# Varying a minibinder against an Azospirillum DUF2147 protein

Our target was a DUF2147 domain-containing protein from Azospirillum.

Target sequence: MTASPASAAPQDAFGVWLTANREAAIEVQPCGAKACGRLVWYLEKRSGPDAGLDSKNPSPEQRSRRLCGITMLGGFAPTATGWESGWVYDPESGNTYSGTMEPDGPDRLRLRGYVGIPLLGRTEVWTRASADQQRCK

Starting binder sequence: DDDQPDTPEKFLEELRGRIKKEIKETEKKLKKGDYKSEKAEEADKKLLKQFYKALKYILKMQKGKAERNQ

A model of the two together, with the target as the first chain:
């Protein structure tokens, strides 16, 4: 009697994911040999002239770009079980962190953001979005 | 209920606190000097340098946000 257990693979990170607080959806996909992710939906809480804009971006010329569709995950290099050494942009703060992604079964993705070395970070568990997940226009 | 520890400012403060704790613990180990090898001691010296670099980067991120919010 033989059985081979399924194991996590880098491609299991692809798809649309809800952040831990469920206020954003990120589409993770191949970008050449790396992986990247773009913001495809988010809960807008602002009502002023900055609503919808990447207004906290450290680069002045990028502050007028719309948040919908920005690439906020990038540079992730594959490992045996996931992705490492990527960058994670947080438009709420304008800060960029280093990151890893590790699939955790079919519907969960462990996203770790860190500063400097991975010890100095926090892991969030993202959940795979449903087929009817709203997306930005 | 959605104001969990995910806010960017809370995250940076938590990291800053953890880095300071790691620095204190690593400096205590280096002062005690009770290492199995010179290689193990050198690894902690390198780690301490990494902690100070990370602390500097966090402070830069916090300063940059304050300037943009003015």

All structures and binding outcomes here were computed, not measured.

## 1. Asp2Ala and Pro8Asp

We began with Asp2Ala and Pro8Asp, and the result was a predicted loss. The binder's Asp2, in its opening loop, had no stable contact, but Pro8, in helix 1, had rested against the target's Glu92 and Ser93. The variant could not be placed reliably on the target. An aspartate so near Glu92 may have been repelled.

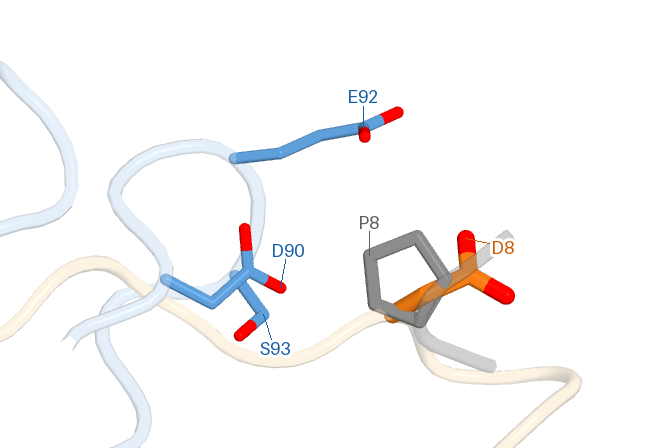
Pro8Asp, overlaid on the earlier pose, with the old side chain gray, the new one orange and target Asp90, Glu92 and Ser93 blue. In every panel, a dashed line is a polar contact in that particular model; only those that persist from model to model count as bonds in the text.

## 2. Pro5Tyr and Met61Tyr

Pro5Tyr and Met61Tyr, again made on the starting design, were expected to hurt. The loop proline had only grazed target Arg122, whereas Met61, in helix 2, lay against target Asn95 and Tyr97. No dependable binding arrangement emerged. Perhaps a rigid ring could not fit where the flexible methionine had.

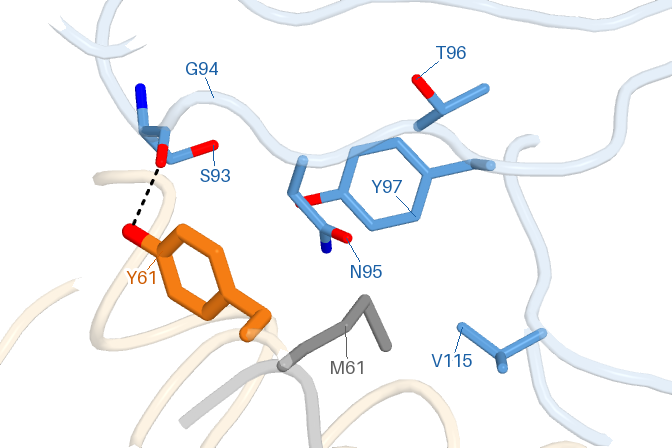
Met61Tyr beside target Asn95, Tyr97 and Val115.

## 3. Tyr57Trp and Met61Asn

In helix 2, Tyr57Trp with Met61Asn gave a predicted loss. Tyr57 had hydrogen-bonded to the backbone of target Thr96 and leaned on Val115. Tryptophan lacks the hydroxyl, and asparagine offers little of methionine's nonpolar surface. Either could have mattered, but the variant's position on the target was too uncertain to say.

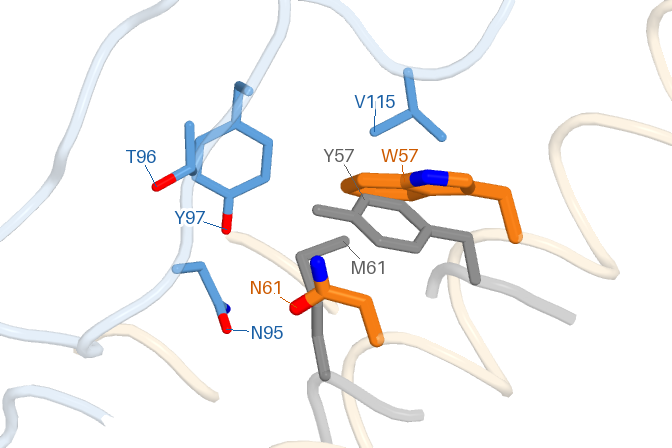
Tyr57Trp and Met61Asn with target Asn95, Thr96, Tyr97 and Val115.

## 4. Asp2Leu and Phe11Leu

Next came Asp2Leu and Phe11Leu, which were expected to hurt. The loop aspartate had no lasting contact to lose, but Phe11, in helix 1, had packed against target Tyr97 and Arg122. Both offer flat surfaces that suit an aromatic ring, so leucine may have been a poorer match. The new complex could not be modelled with confidence.

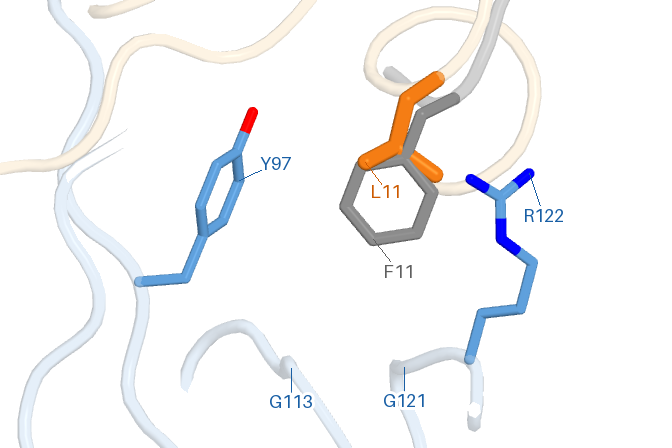
Phe11Leu, overlaid on the earlier pose, near target Tyr97, Gly121 and Arg122.

## 5. Asp6Tyr and Arg18Tyr

Asp6Tyr in the loop and Arg18Tyr in helix 1 brought a predicted loss. Asp6 had no regular partner, while Arg18 had hydrogen-bonded to the backbone of target Leu119 and Gly121, despite the like charge of target Arg112 nearby. The variant found no convincing pose, possibly because tyrosine could not reproduce arginine's hydrogen bonding.

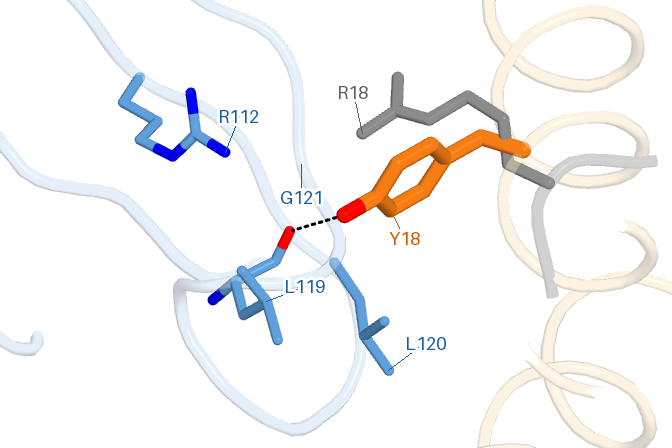
Arg18Tyr near target Arg112, Leu119 and Gly121.

## 6. Leu15Val and Ile19Arg

Together, Leu15Val and Ile19Arg were expected to hurt. From helix 1, Leu15 had reached target Val115, Leu120 and Gly121, and Ile19 had also met Leu120. That is a greasy surface, and shortening one side chain while charging the other plausibly suited it badly. There was no trustworthy pose in which to check.

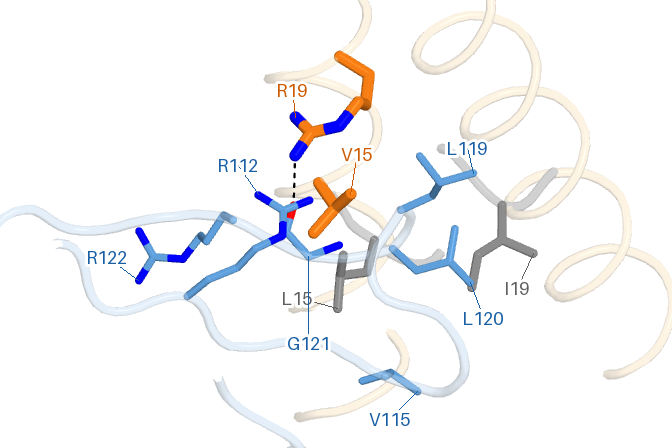
Leu15Val and Ile19Arg with target Val115, Leu120 and Gly121.

## 7. Pro8Ser and Phe11Glu

Pro8Ser and Phe11Glu, early in helix 1, produced a predicted loss. The proline had lain on target Glu92 and Ser93, and the phenylalanine on Tyr97 and Arg122. You might imagine glutamate pairing with that arginine, but the variant's placement was unresolved. Giving up the ring probably cost more than a charge could repay.

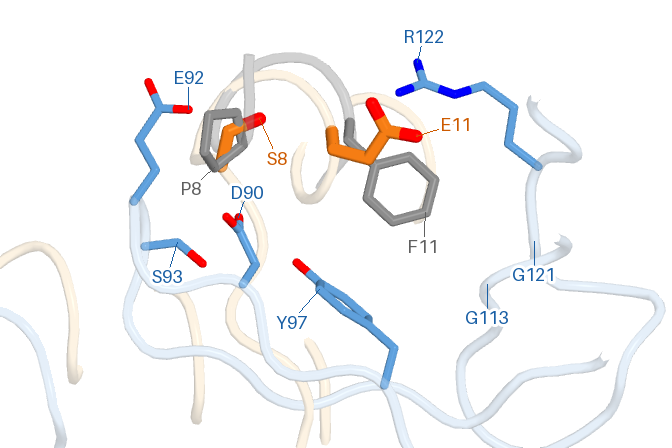
Phe11Glu and Pro8Ser, overlaid on the earlier pose, near target Glu92, Ser93, Tyr97 and Arg122.

## 8. Glu22Tyr and Asn69Ile

Glu22Tyr and Asn69Ile brought a large predicted gain, and this variant became the best design so far. In helix 1, Glu22 had only brushed target Leu119, whereas tyrosine packed on both Leu119 and Leu120. At the end of helix 2, Ile69 gave up a hydrogen bond to target Lys56, and the binder's Glu14 also lost its salt bridge to target Arg122. Covering the leucines with a ring seemed the likeliest benefit, although neither change was tested alone.

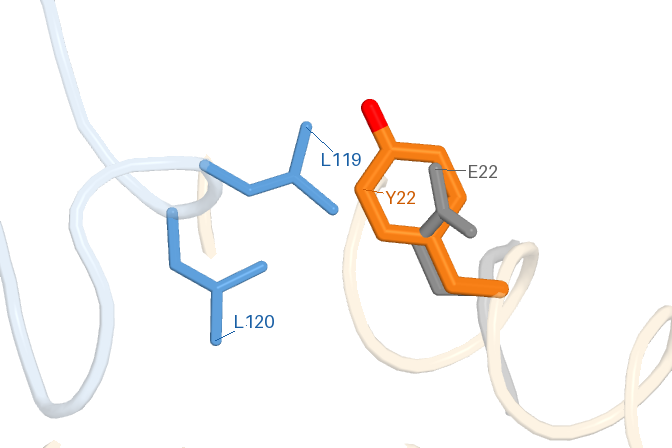
Glu22Tyr beside target Leu119 and Leu120.

## 9. Ala54Val and Tyr57Leu

On that new background, Ala54Val and Tyr57Leu were expected to hurt. Both helix 2 positions still touched target Val115, and Val54 also reached Gly116. Elsewhere, the binder's Met61 gained Val115, Phe51 traded target Leu120 for Ile117, and Leu12 lost target Tyr97. Extra bulk at position 54 may have shifted the packing unfavorably.

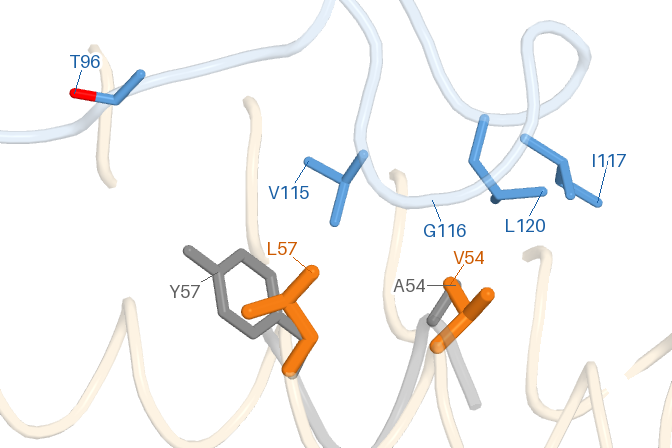
Ala54Val and Tyr57Leu near target Val115, Gly116 and Ile117.

## 10. Arg18Gln and Ile69Asp

With Arg18Gln and Ile69Asp, predicted binding was about unchanged, and neither was kept. Gln18 avoided the like charge of target Arg112 but lost the hydrogen bond to Gly121. Asp69 formed a salt bridge with target Lys56, while the binder's Lys65 and Arg68 picked up target Ser93 and Pro58, respectively. Gains on one helix may have offset a loss on the other.

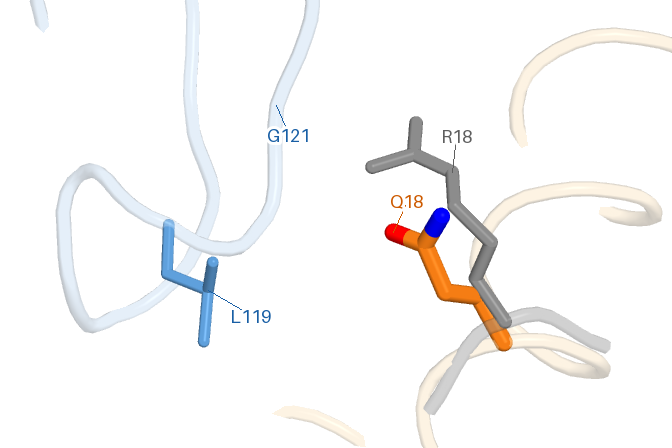
Arg18Gln with target Leu119 and Gly121.

## 11. Asp3Tyr and Phe51Gln

Asp3Tyr and Phe51Gln led to a large predicted loss. Asp3, in the loop, had made no consistent contact, but Phe51, in helix 2, had covered target Leu119 and Leu120. No reliable complex emerged. Putting a polar amide against those leucines was the more plausible cause.

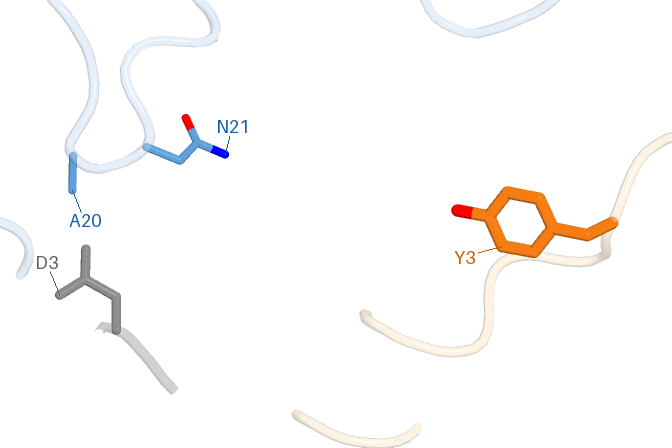
Asp3Tyr, overlaid on the earlier pose, near target Ala20 and Asn21.

## 12. Tyr22Phe and Gln50Glu

The pairing of Tyr22Phe with Gln50Glu was expected to hurt. Phe22 still met target Leu119 and Leu120, and position 50, in helix 2, still met target Ile117, so the packing did not explain the result. A charge beside that isoleucine may have been costly, as may a new approach of the binder's Arg68 to target Arg63.

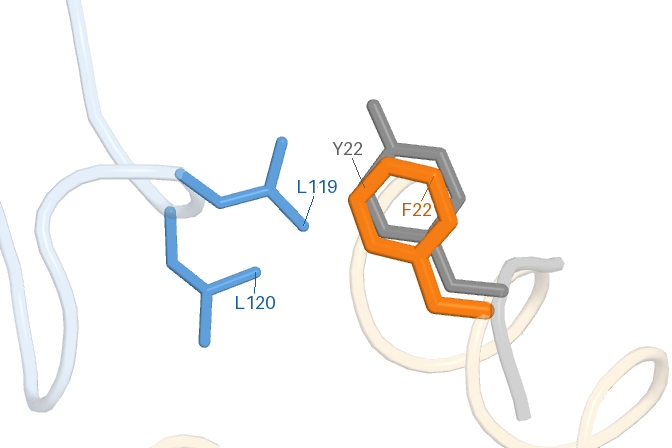
Tyr22Phe beside target Leu119 and Leu120.

## 13. Leu12Gly and Ile58Val

Leu12Gly and Ile58Val trimmed a side chain on each helix, for a large predicted loss. Glycine gave up the packing on target Tyr97, while Val58 kept target Val115. A new salt bridge from the binder's Asp1 to target Arg112 evidently did not compensate. Besides removing nonpolar surface, glycine may have loosened helix 1.

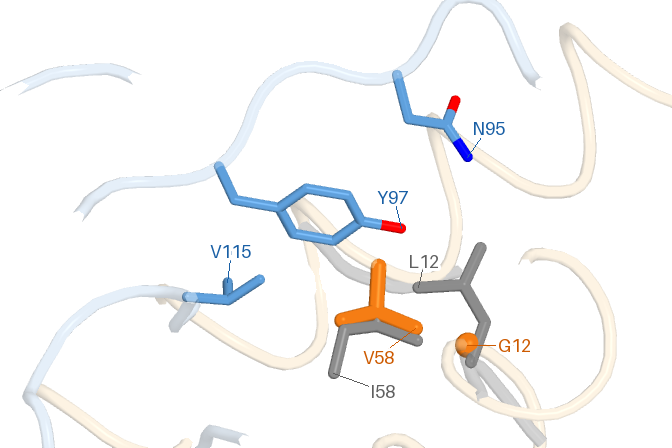
Ile58Val and Leu12Gly with target Asn95, Tyr97 and Val115.

## 14. Pro8Ile and Ile69Asp

Pro8Ile with Ile69Asp left the prediction roughly level, so the best design so far stood. Position 8 moved from target Glu92 and Ser93 onto Tyr97, which the binder's Phe11 and Leu12 no longer touched. Asp69 again paired with target Lys56, and the binder's Arg68 gained target Pro58 and Asn95. It looked like an even exchange of contacts.

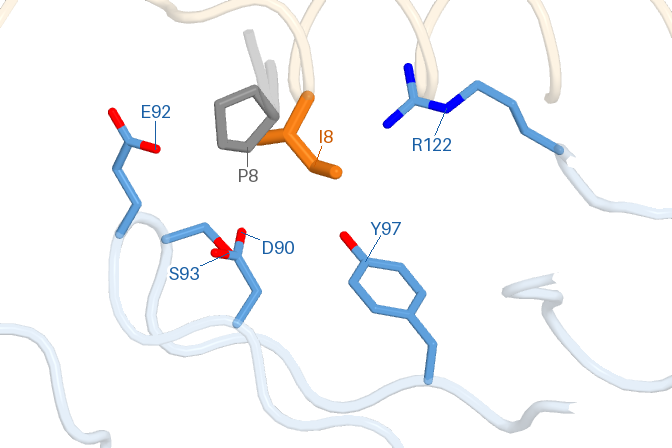
Pro8Ile near target Glu92, Ser93 and Tyr97.

## 15. Tyr57Asp and Lys65Gln

Tyr57Asp and Lys65Gln, both in helix 2, were expected to help and were carried forward. Asp57 kept only a glancing contact with target Val115. But where Lys65 had no steady partner, glutamine packed on target Ser93 and hydrogen-bonded to Asn95. The binder's Met61 also gained Val115, and Arg68 gained target Pro58 and Gly94. A neutral amide suits such a polar surface, and the smaller residue at 57 may have let the helix settle closer.

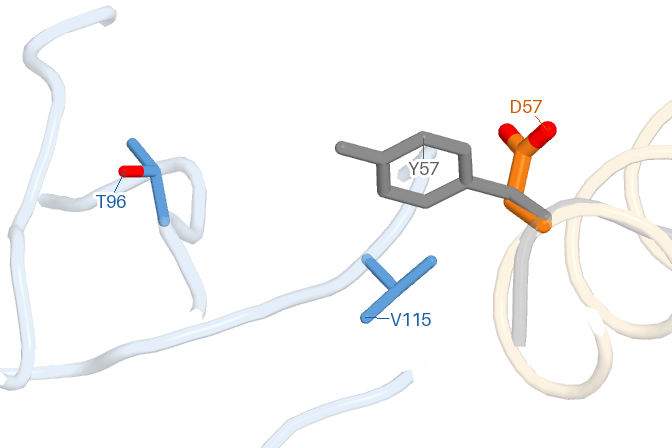
Tyr57Asp beside target Thr96 and Val115.

## 16. Arg18Gln and Met61Ile

From there, Arg18Gln and Met61Ile were expected to hurt a great deal. Gln18 lost the backbone hydrogen bond to target Gly121, from which the binder's Phe11 also withdrew. Ile61 kept target Asn95 but lost Tyr97 and Val115. Since Arg18Gln had been tolerated alongside Ile69Asp, suspicion fell more on the branched isoleucine, which lacks methionine's reach.

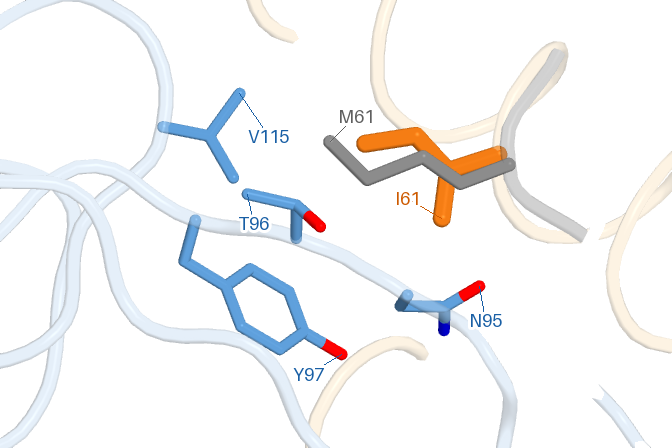
Met61Ile with target Asn95, Tyr97 and Val115.

## 17. Tyr22Arg and Leu47Ile

For Tyr22Arg and Leu47Ile, the predicted loss was large. Arg22 held on to target Leu119 but lost Leu120, while position 47, in helix 2, went from skimming target Ile117 to packing on it. Like glutamate before it, arginine at 22 was probably a poor cover for the leucines.

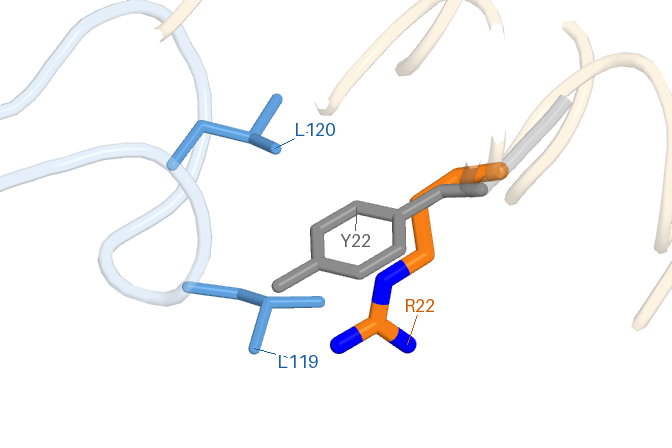
Tyr22Arg beside target Leu119 and Leu120.

## 18. Ile19Thr and Ile69Asn

Ile19Thr and Ile69Asn yielded a predicted gain, and both entered the best design so far. Threonine preserved the contact with target Leu120. Ile69 had by now come to rest on target Lys56, and asparagine replaced that packing with the original hydrogen bond. The binder's Phe51 also gained target Ile117. A polar partner for the lysine may have helped, though threonine could share the credit.

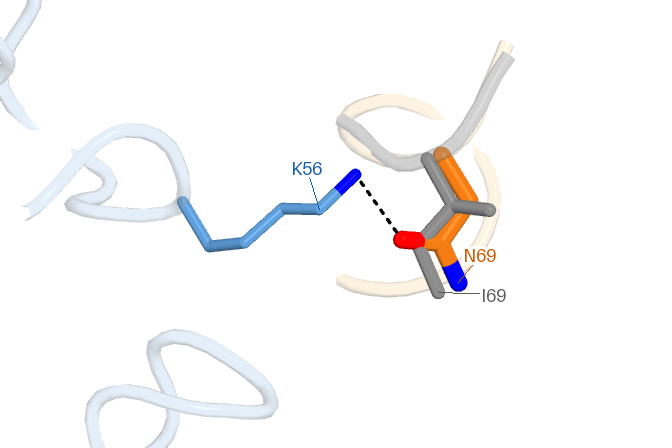
Ile69Asn next to target Lys56.

## 19. Pro8Ile and Arg18Gln

Combining Pro8Ile and Arg18Gln was expected to hurt. Ile8 kept target Ser93 but lost Glu92, and Gln18 lost the backbone hydrogen bonds to target Leu119 and Gly121, although the binder's Leu15 gained target Val115. Each change had been tolerated with Ile69Asp, which suggested that the salt bridge to target Lys56 might have masked their costs.

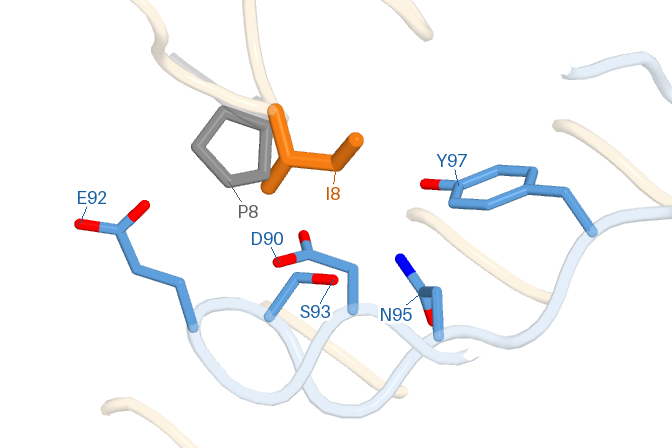
Pro8Ile with target Glu92, Ser93 and Tyr97.

## What this target wants from a binder

The best design overall was variant 18, a large predicted gain over the start. It differed by Ile19Thr, Glu22Tyr, Tyr57Asp and Lys65Gln, and its interface was modelled with confidence.

Final sequence: DDDQPDTPEKFLEELRGRTKKYIKETEKKLKKGDYKSEKAEEADKKLLKQFYKALKDILKMQKGQAERNQ

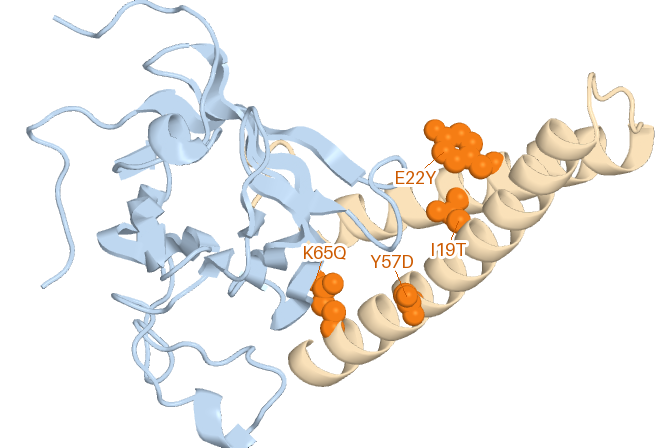
The final complex, with the target pale blue, the binder pale orange and side chains that differ from the start as orange spheres.

Because changes came in pairs, the preferences of single positions remained inferences. The predictions favored nonpolar cover for the target loop bearing Val115, Ile117, Leu119 and Leu120. The binder supplied aromatic rings at Tyr22 and Phe51, supported by Leu15, Ile58 and the uncharged Thr19 and Gln50. Around target Tyr97, they favored aromatic Phe11, aliphatic Leu12 and long, flexible Met61, with Pro8 on target Glu92 and Ser93.

Around that core, the predictions favored hydrogen-bonding side chains: Arg18 for the backbone of target Leu119 and Gly121, Gln65 and Arg68 for target Ser93 and Asn95, and Asn69 for target Lys56. Position 57 needed no ring when paired with Gln65.

As for what to avoid, predicted losses accompanied a charge at binder position 19, 22 or 50, removal of the ring at 11 or 51, glycine at 12, and every replacement tried for Met61.